The target is the bacterial monooxygenase YdhR.

Target sequence: MTQAFLYTEVHASVPFERVEWRSINPGIKQAPGFIRKTWLAGVGTHTIGGFYEFDTVENALAFAQGPFTEEARSQGATATTKIFDGDVVREASIDMGSPYHV

Starting minibinder sequence: SNEELEALLPPAEKKRLADLKEDRALARFRMMHWASIHYLGSKIARKGSGEGARIAAESLRAYRENRRKARRFSRQIRELLSAAGIPS

This is the structural model for those sequences.
Amino acid sequence: MTQAFLYTEVHASVPFERVEWRSINPGIKQAPGFIRKTWLAGVGTHTIGGFYEFDTVENALAFAQGPFTEEARSQGATATTKIFDGDVVREASIDMGSPYHV
Amino acid sequence: SNEELEALLPPAEKKRLADLKEDRALARFRMMHWASIHYLGSKIARKGSGEGARIAAESLRAYRENRRKARRFSRQIRELLSAAGIPS
Repeated sequence: MTQAFLYTEVHASVPFERVEWRSINPGIKQAPGFIRKTWLAGVGTHTIGGFYEFDTVENALAFAQGPFTEEARSQGATATTKIFDGDVVREASIDMGSPYHV
Repeated sequence: SNEELEALLPPAEKKRLADLKEDRALARFRMMHWASIHYLGSKIARKGSGEGARIAAESLRAYRENRRKARRFSRQIRELLSAAGIPS
């Protein structure tokens, strides 16, 4: 199975303590191909992000690079998304103790 | 600049402005996620999926709810600044 990872970062002045993640998580979990997410909070950078695992690159792209980026731009916010192939790095990642490979 | 004028607000008004801006940023942050979920749900729903249709409907409602909140906070910010004579 082809694994895809998605890194997201939003440069916002919102502290994570104020993010209502309980209302967000259920919707994210229903995204096609979603496997898991680790929320990320920037240290001293005023950013909130996510590290996602998806079953395919196509589903990761559909989640992040169109609608997510377009909505951030329309708000004047800075957002970064990057998608990574998990399969080519699988053996190296397992050797490093990664919990994300099956 | 408006930032300089805002810094001169009385402490209570300065705190209220900061709280409104933070609440608006939070609503906008949620809209980003709901937009992606809505796109994905709509794509699946066009293939005849009942689950896709449910996701699309729920995410659109959540998107719109947060958009209404963000617009309300923007209005409250404009009212606060206008009452203090600050352009907005």

All structures and outcomes here are computed predictions rather than measurements, and real binding may differ.

Is predicted binding gained or reduced when the binder's Ile44 is mutated to Trp? Neither; it is about unchanged. The binder finds no reliable placement on the target with either side chain at this helix 2 position, so there are no contacts to compare. The starting design remains the running best.

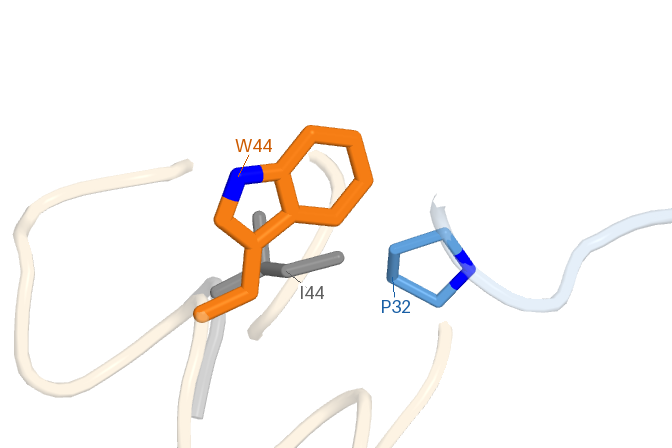
Ile44 to Trp, with the old side chain in gray, the new one in orange and the target's Pro32 in blue. Each close-up shows one of several predicted models, with close polar atoms joined by dashes; a bond that most other predictions lack is treated as absent in the text.

What verdict would you give Leu40 to Tyr, also in helix 2? Very favourable; predicted binding goes up sharply. The binder now takes a definite position, with Tyr40 resting against the target's Ala31, Pro32 and Phe63. An aromatic ring probably covers this nonpolar patch better than leucine can. This candidate becomes the running best.

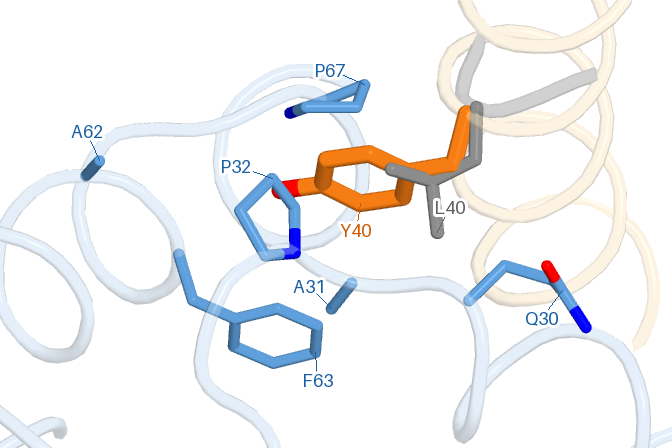
Leu40 to Tyr, shown with target residues including Ala31, Pro32 and Phe63.

Will Arg28 to Met, in helix 2, let the binder engage the target more strongly? No, it is predicted to engage less strongly. Arg28 lies against the target's Gln75 and hydrogen bonds to it through the binder's backbone. Methionine keeps both interactions, so the contacts do not explain the loss. Arg28 stays.

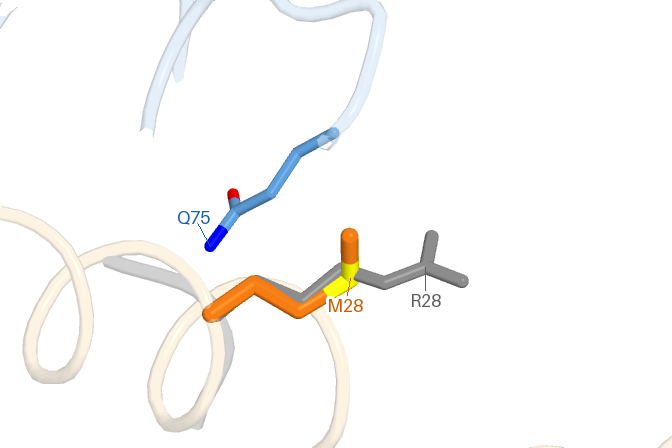
Arg28 to Met, beside the target's Gln75.

Is a candidate combining Glu22 to Tyr and Tyr40 to Trp likely to gain or lose affinity? It is predicted to lose a great deal. In the running best, Glu22 of helix 2 touches the target's Pro15 and forms a salt bridge with its Arg18, while Tyr40 covers the nonpolar patch. The candidate has no dependable binding position. The missing charge, the bulkier ring or both could be responsible.

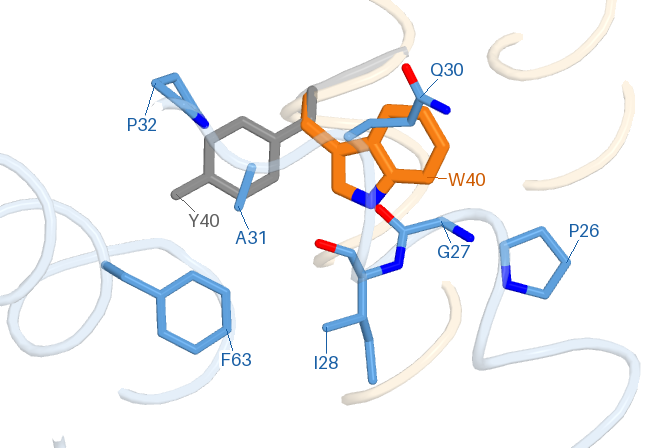
Tyr40 to Trp, shown with target residues including Gln30, Ala31, Pro32 and Phe63.

True or false: compared with the running best, Asp23 to Glu with Leu26 to Lys changes binding very little? False; modelled binding deteriorates badly. On helix 2, Asp23 pairs with the target's Arg18, and Leu26 leans on that arginine and the neighbouring Val19. After the mutations, the binder's placement becomes uncertain. Lysine might repel Arg18, or the longer glutamate might misalign the salt bridge, but the two effects cannot be separated.

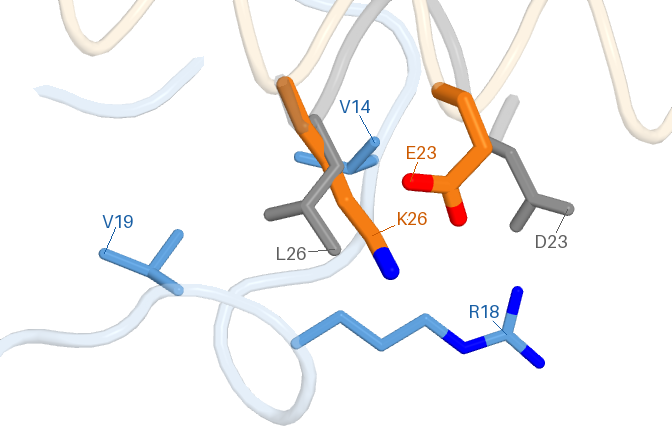
Asp23 to Glu and Leu26 to Lys, with the target's Val14, Arg18 and Val19.

Is binding gained or reduced with Leu26 to Glu plus Arg28 to Asn? Greatly reduced, in the prediction. The original residues meet the target at Arg18, Val19 and Gln75, whereas the candidate yields no trustworthy complex. An acid near Arg18 may look attractive, but leucine's nonpolar surface could matter more. The change at position 28 may also contribute.

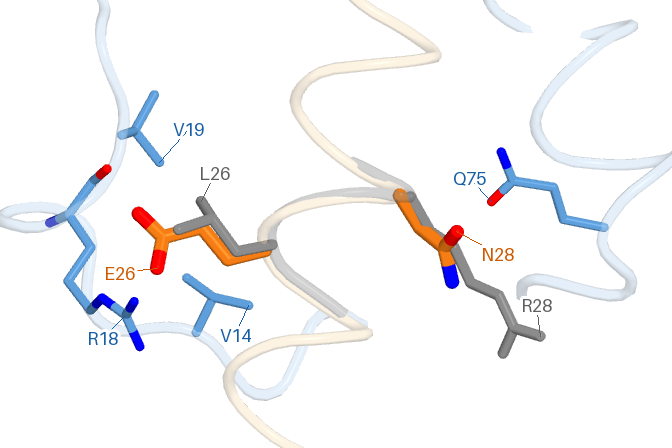
Leu26 to Glu and Arg28 to Asn, with the target's Val14, Arg18, Val19 and Gln75.

What verdict does Tyr39 to Met, in helix 2, deserve? Very unfavourable; predicted binding drops steeply. Tyr39 lies against the target's Pro67, and with methionine the binder no longer docks in a clear way. Aromatic rings often pair well with proline, and a flexible chain is probably a poor substitute for that flat face.

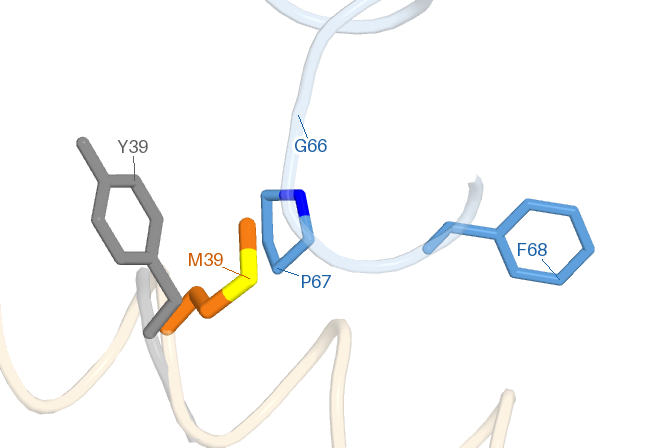
Tyr39 to Met, with the target's Gly66, Pro67 and Phe68.

Will Ile55 to Phe, in helix 3, help the binder hold the target more strongly? No, the computed hold is weaker. Ile55 has no consistent partner at this stage, while phenylalanine reaches the target's Gln30. But the binder also shifts: its Ala25 meets the target's Ala12, its Arg28 rearranges around the target's Gln75 and Gly76, and its Arg30 leaves the target's Glu20. The new contacts apparently do not repay the disturbance.

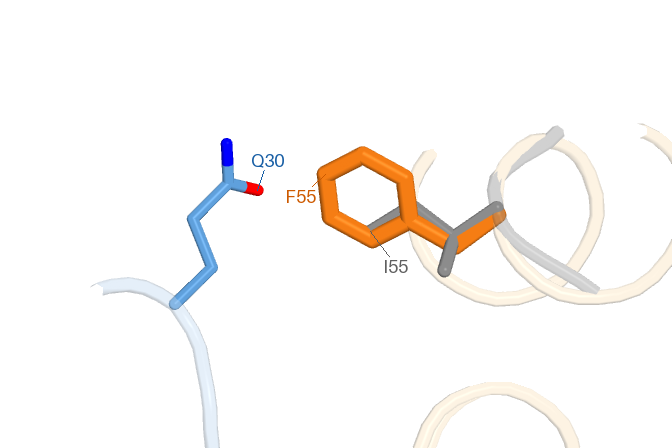
Ile55 to Phe, beside the target's Gln30.

Would you expect Tyr39 to Phe with Tyr63 to Asn to gain or lose affinity? A large loss is predicted. Tyr39 rests on the target's Pro67, and Tyr63, in helix 3, both touches and hydrogen bonds to the target's Glu71. With both replaced, no convincing arrangement emerges. Phenylalanine lacks the hydroxyl and asparagine may be too short to reach Glu71, but neither is tested alone.

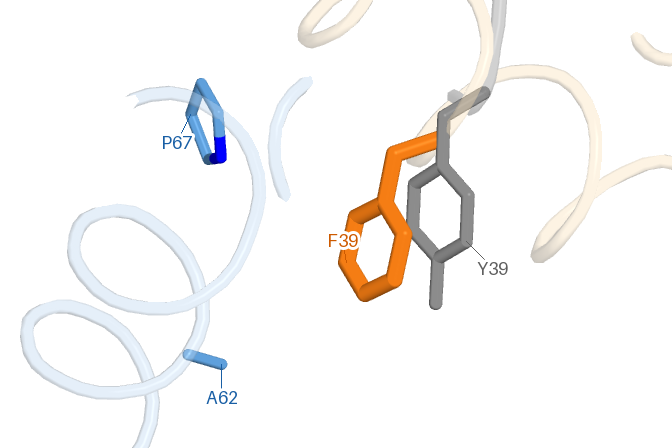
Tyr39 to Phe, with the target's Ala62 and Pro67.

Is it true that Ala25 to Leu, in helix 2, makes very little difference? False; predicted binding deteriorates. Alanine only grazes the target's loop at Ser13 and Val14, while leucine presses against Ala12 and Ser13. The added contact does not account for the decline, though a small residue may simply fit more comfortably beside this loop.

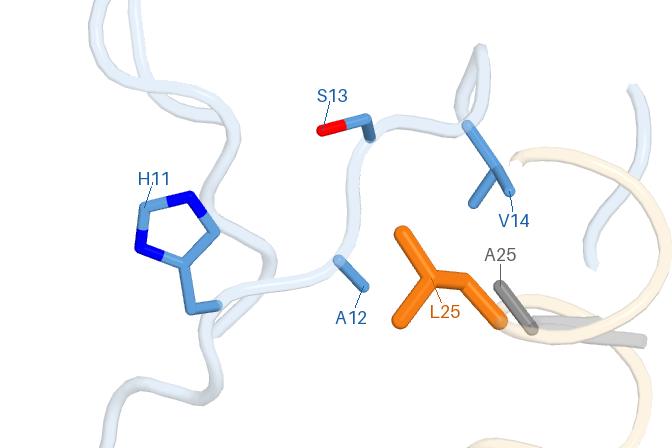
Ala25 to Leu, with the target's His11, Ala12, Ser13 and Val14.

Is binding gained or reduced with Ile37 to Asp and Ile44 to Arg, both in helix 2? Gained, by a wide predicted margin. Ile37 sits against the target's Ile24 and Gly27; aspartate keeps the Gly27 contact and hydrogen bonds to the target's backbone at Ile28. Arg44 touches the target's Gln30, as isoleucine does, and adds a hydrogen bond to it. Elsewhere, the binder's Met31, Trp34 and Tyr40 pick up the target's Glu71, Ile24 and Pro67, respectively. Supplying partners for polar groups plausibly drives the gain, although neither mutation can take sole credit. Both join Tyr40 in the running best.

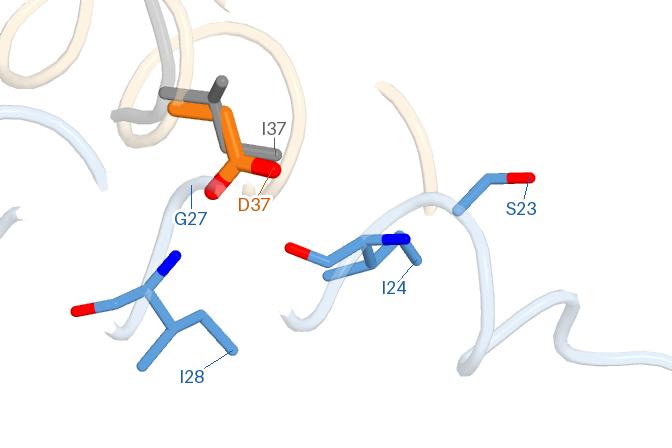
Ile37 to Asp, with the target's Ser23, Ile24, Gly27 and Ile28.

How would you judge Ala25 to Glu together with Tyr40 to Phe? Strongly unfavourable; computed binding falls a long way. Glutamate turns alanine's glancing contact into a fuller one along the target's Ala12, Ser13 and Val14, with a hydrogen bond to the Ser13 backbone. Phe40 keeps most of tyrosine's neighbours but loses the target's Pro67, and the binder's Met31 and Ile55 also lose contacts. Crowding at the loop and loss of the hydroxyl are both possible causes.

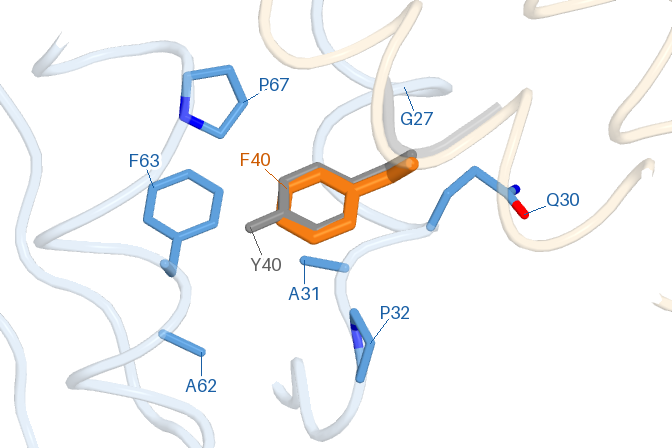
Tyr40 to Phe, shown with target residues including Gln30, Pro32, Phe63 and Pro67.

Will His33 to Tyr, in helix 2, let the binder engage more strongly? No, less strongly, according to the prediction. Histidine nestles among the target's Ile24, Trp39 and Phe68. Tyrosine keeps these and also reaches Ile28, while the binder's Met31 parts from the target's Glu71. The larger ring may fit this hydrophobic site less well, though the contacts alone do not settle it.

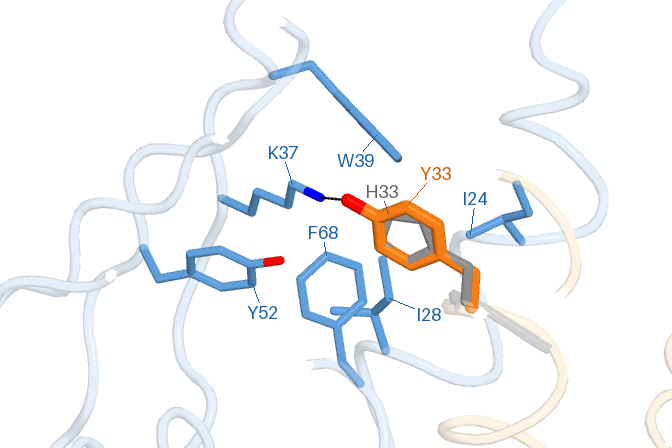
His33 to Tyr, shown with target residues including Ile24, Ile28, Trp39 and Phe68.

Is the Phe29 to Leu candidate likely to gain or lose affinity? It is expected to lose affinity. From helix 2, Phe29 fits against the target's Val10, Val19, Trp39 and Ile48. Leucine only skims this cluster, and both it and the binder's His33 lose touch with Trp39. The site seems to need the ring's size as well as its nonpolar character.

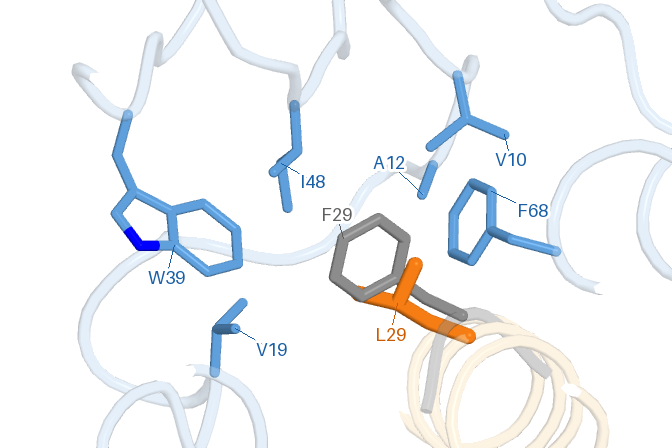
Phe29 to Leu, shown with target residues including Val10, Val19, Trp39 and Ile48.

True or false: Tyr39 to Val leaves binding much as it is in the running best? False; predicted binding deteriorates severely. Valine loses the target's Pro67 and merely brushes its Ala62, Gln65 and Gly66. The binder shifts as well, drawing its Arg28 away from the target's Gln75. As with methionine, being nonpolar does not appear to be enough to replace this tyrosine.

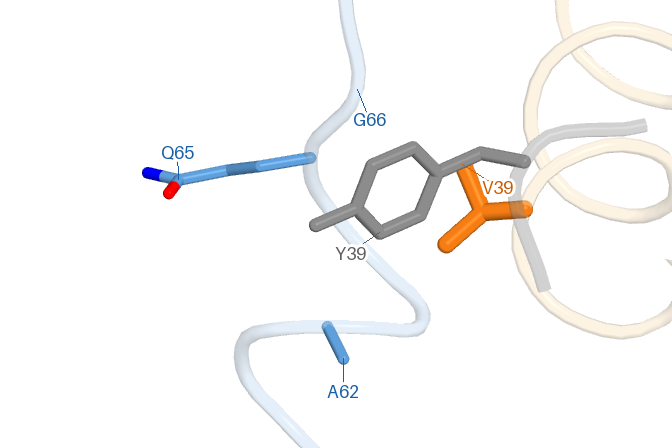
Tyr39 to Val, with the target's Ala62, Gln65 and Gly66.

Do Ala35 to Ser and Ser36 to Gln, neighbours in helix 2, together increase or reduce binding? They reduce it in the model. Position 35 keeps its contact with the target's Glu71. Ser36 touches the target's Phe68, and glutamine extends to Phe63 and Pro67 too, but the binder's Arg30, Met32 and His33 each give up contact. The added bulk may keep the helix from seating closely, with either mutation contributing.

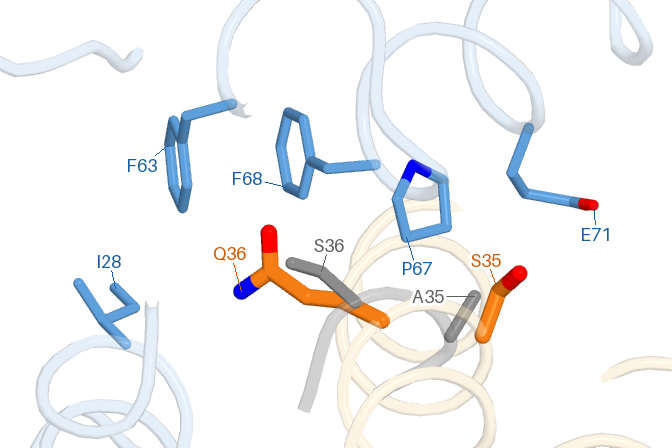
Ala35 to Ser and Ser36 to Gln, shown with target residues including Phe63, Pro67, Phe68 and Glu71.

What is your verdict on Leu26 to Val with Met32 to Arg? Very unfavourable; expected binding plunges. Leu26 now rests on the target's Val14 and Arg18, and Met32, further along helix 2, is tucked among the target's Val10, Phe68, Glu71, Ala72 and Gln75. The candidate cannot be placed with any certainty. Burying a charge in that partly nonpolar site could be costly even with Glu71 nearby, and valine is both shorter than leucine and less suited to a helix.

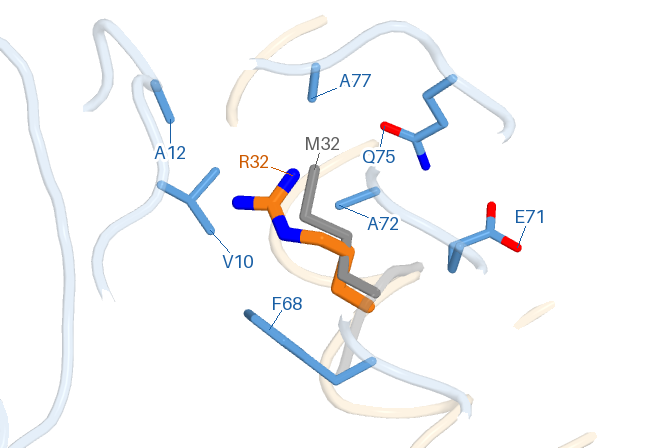
Met32 to Arg, shown with target residues including Val10, Phe68, Glu71, Ala72 and Gln75.

Will Trp34 to Phe, in helix 2, let the binder engage the target more strongly? Yes, it is predicted to engage more strongly. Tryptophan touches the target's Glu20, Ser23 and Ile24, and phenylalanine keeps Ser23 and Ile24. The binder's Arg30 now hydrogen bonds to that serine and to the target's backbone at Val19 and Glu20. The smaller ring probably gives the arginine room, outweighing some contact lost by the binder's Tyr40 and Ile55. This mutation is kept.

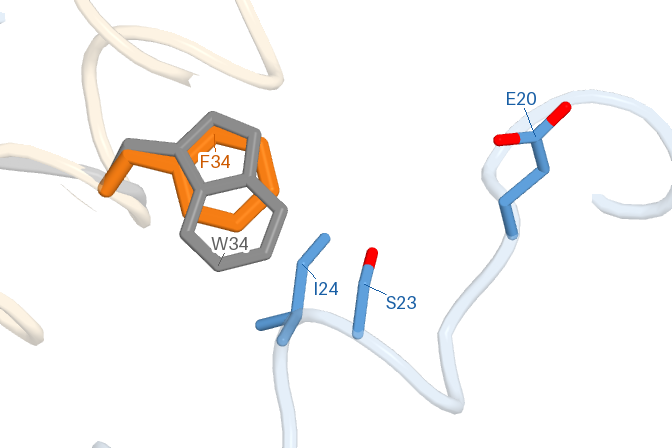
Trp34 to Phe, with the target's Glu20, Ser23 and Ile24.

That candidate is the best overall. It carries Trp34 to Phe, Ile37 to Asp, Leu40 to Tyr and Ile44 to Arg, and is predicted to bind far better than the starting design, through a well-defined interface.

Its sequence is: SNEELEALLPPAEKKRLADLKEDRALARFRMMHFASDHYYGSKRARKGSGEGARIAAESLRAYRENRRKARRFSRQIRELLSAAGIPS

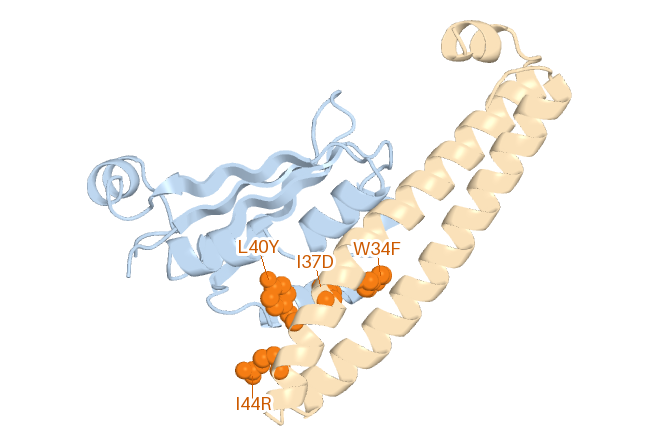
The whole final complex, with the target in pale blue, the binder in pale orange and the side chains that differ from the start as orange spheres.

So what does this target want from a binder? The predictions favour an interface carried mainly by helix 2, with a closely fitted centre. There the binder's Phe29, Met32 and His33 cover the hydrophobic surface around the target's Val10, Trp39 and Phe68. Tyrosine is the preferred residue among those tried at binder positions 39 and 40, facing the target's Pro67 and its Pro32 and Phe63 patch, respectively. At position 34, phenylalanine is favoured over tryptophan.

Around that centre, the predictions favour polar side chains with partners on the target. The binder's Glu22 and Asp23 form salt bridges with the target's Arg18, with the binder's nonpolar Leu26 alongside. Asp37 and Arg44, favoured as a pair, hydrogen bond to the target's Ile28 backbone and Gln30. The binder's Arg30 reaches the target around Glu20, its Arg28 lies against Gln75, and its Tyr63 hydrogen bonds to Glu71 from helix 3.

The predictions discourage trading the rings at binder positions 29 and 39 for aliphatic chains, and replacing Arg28 with methionine. They also disfavour the larger residues tried at 25, 33 and 55, even though these touch more of the target. Charges at 26 or 32 look risky, although that evidence comes only from paired mutations. In these models, an added contact is most promising when the rest of the helix stays well seated.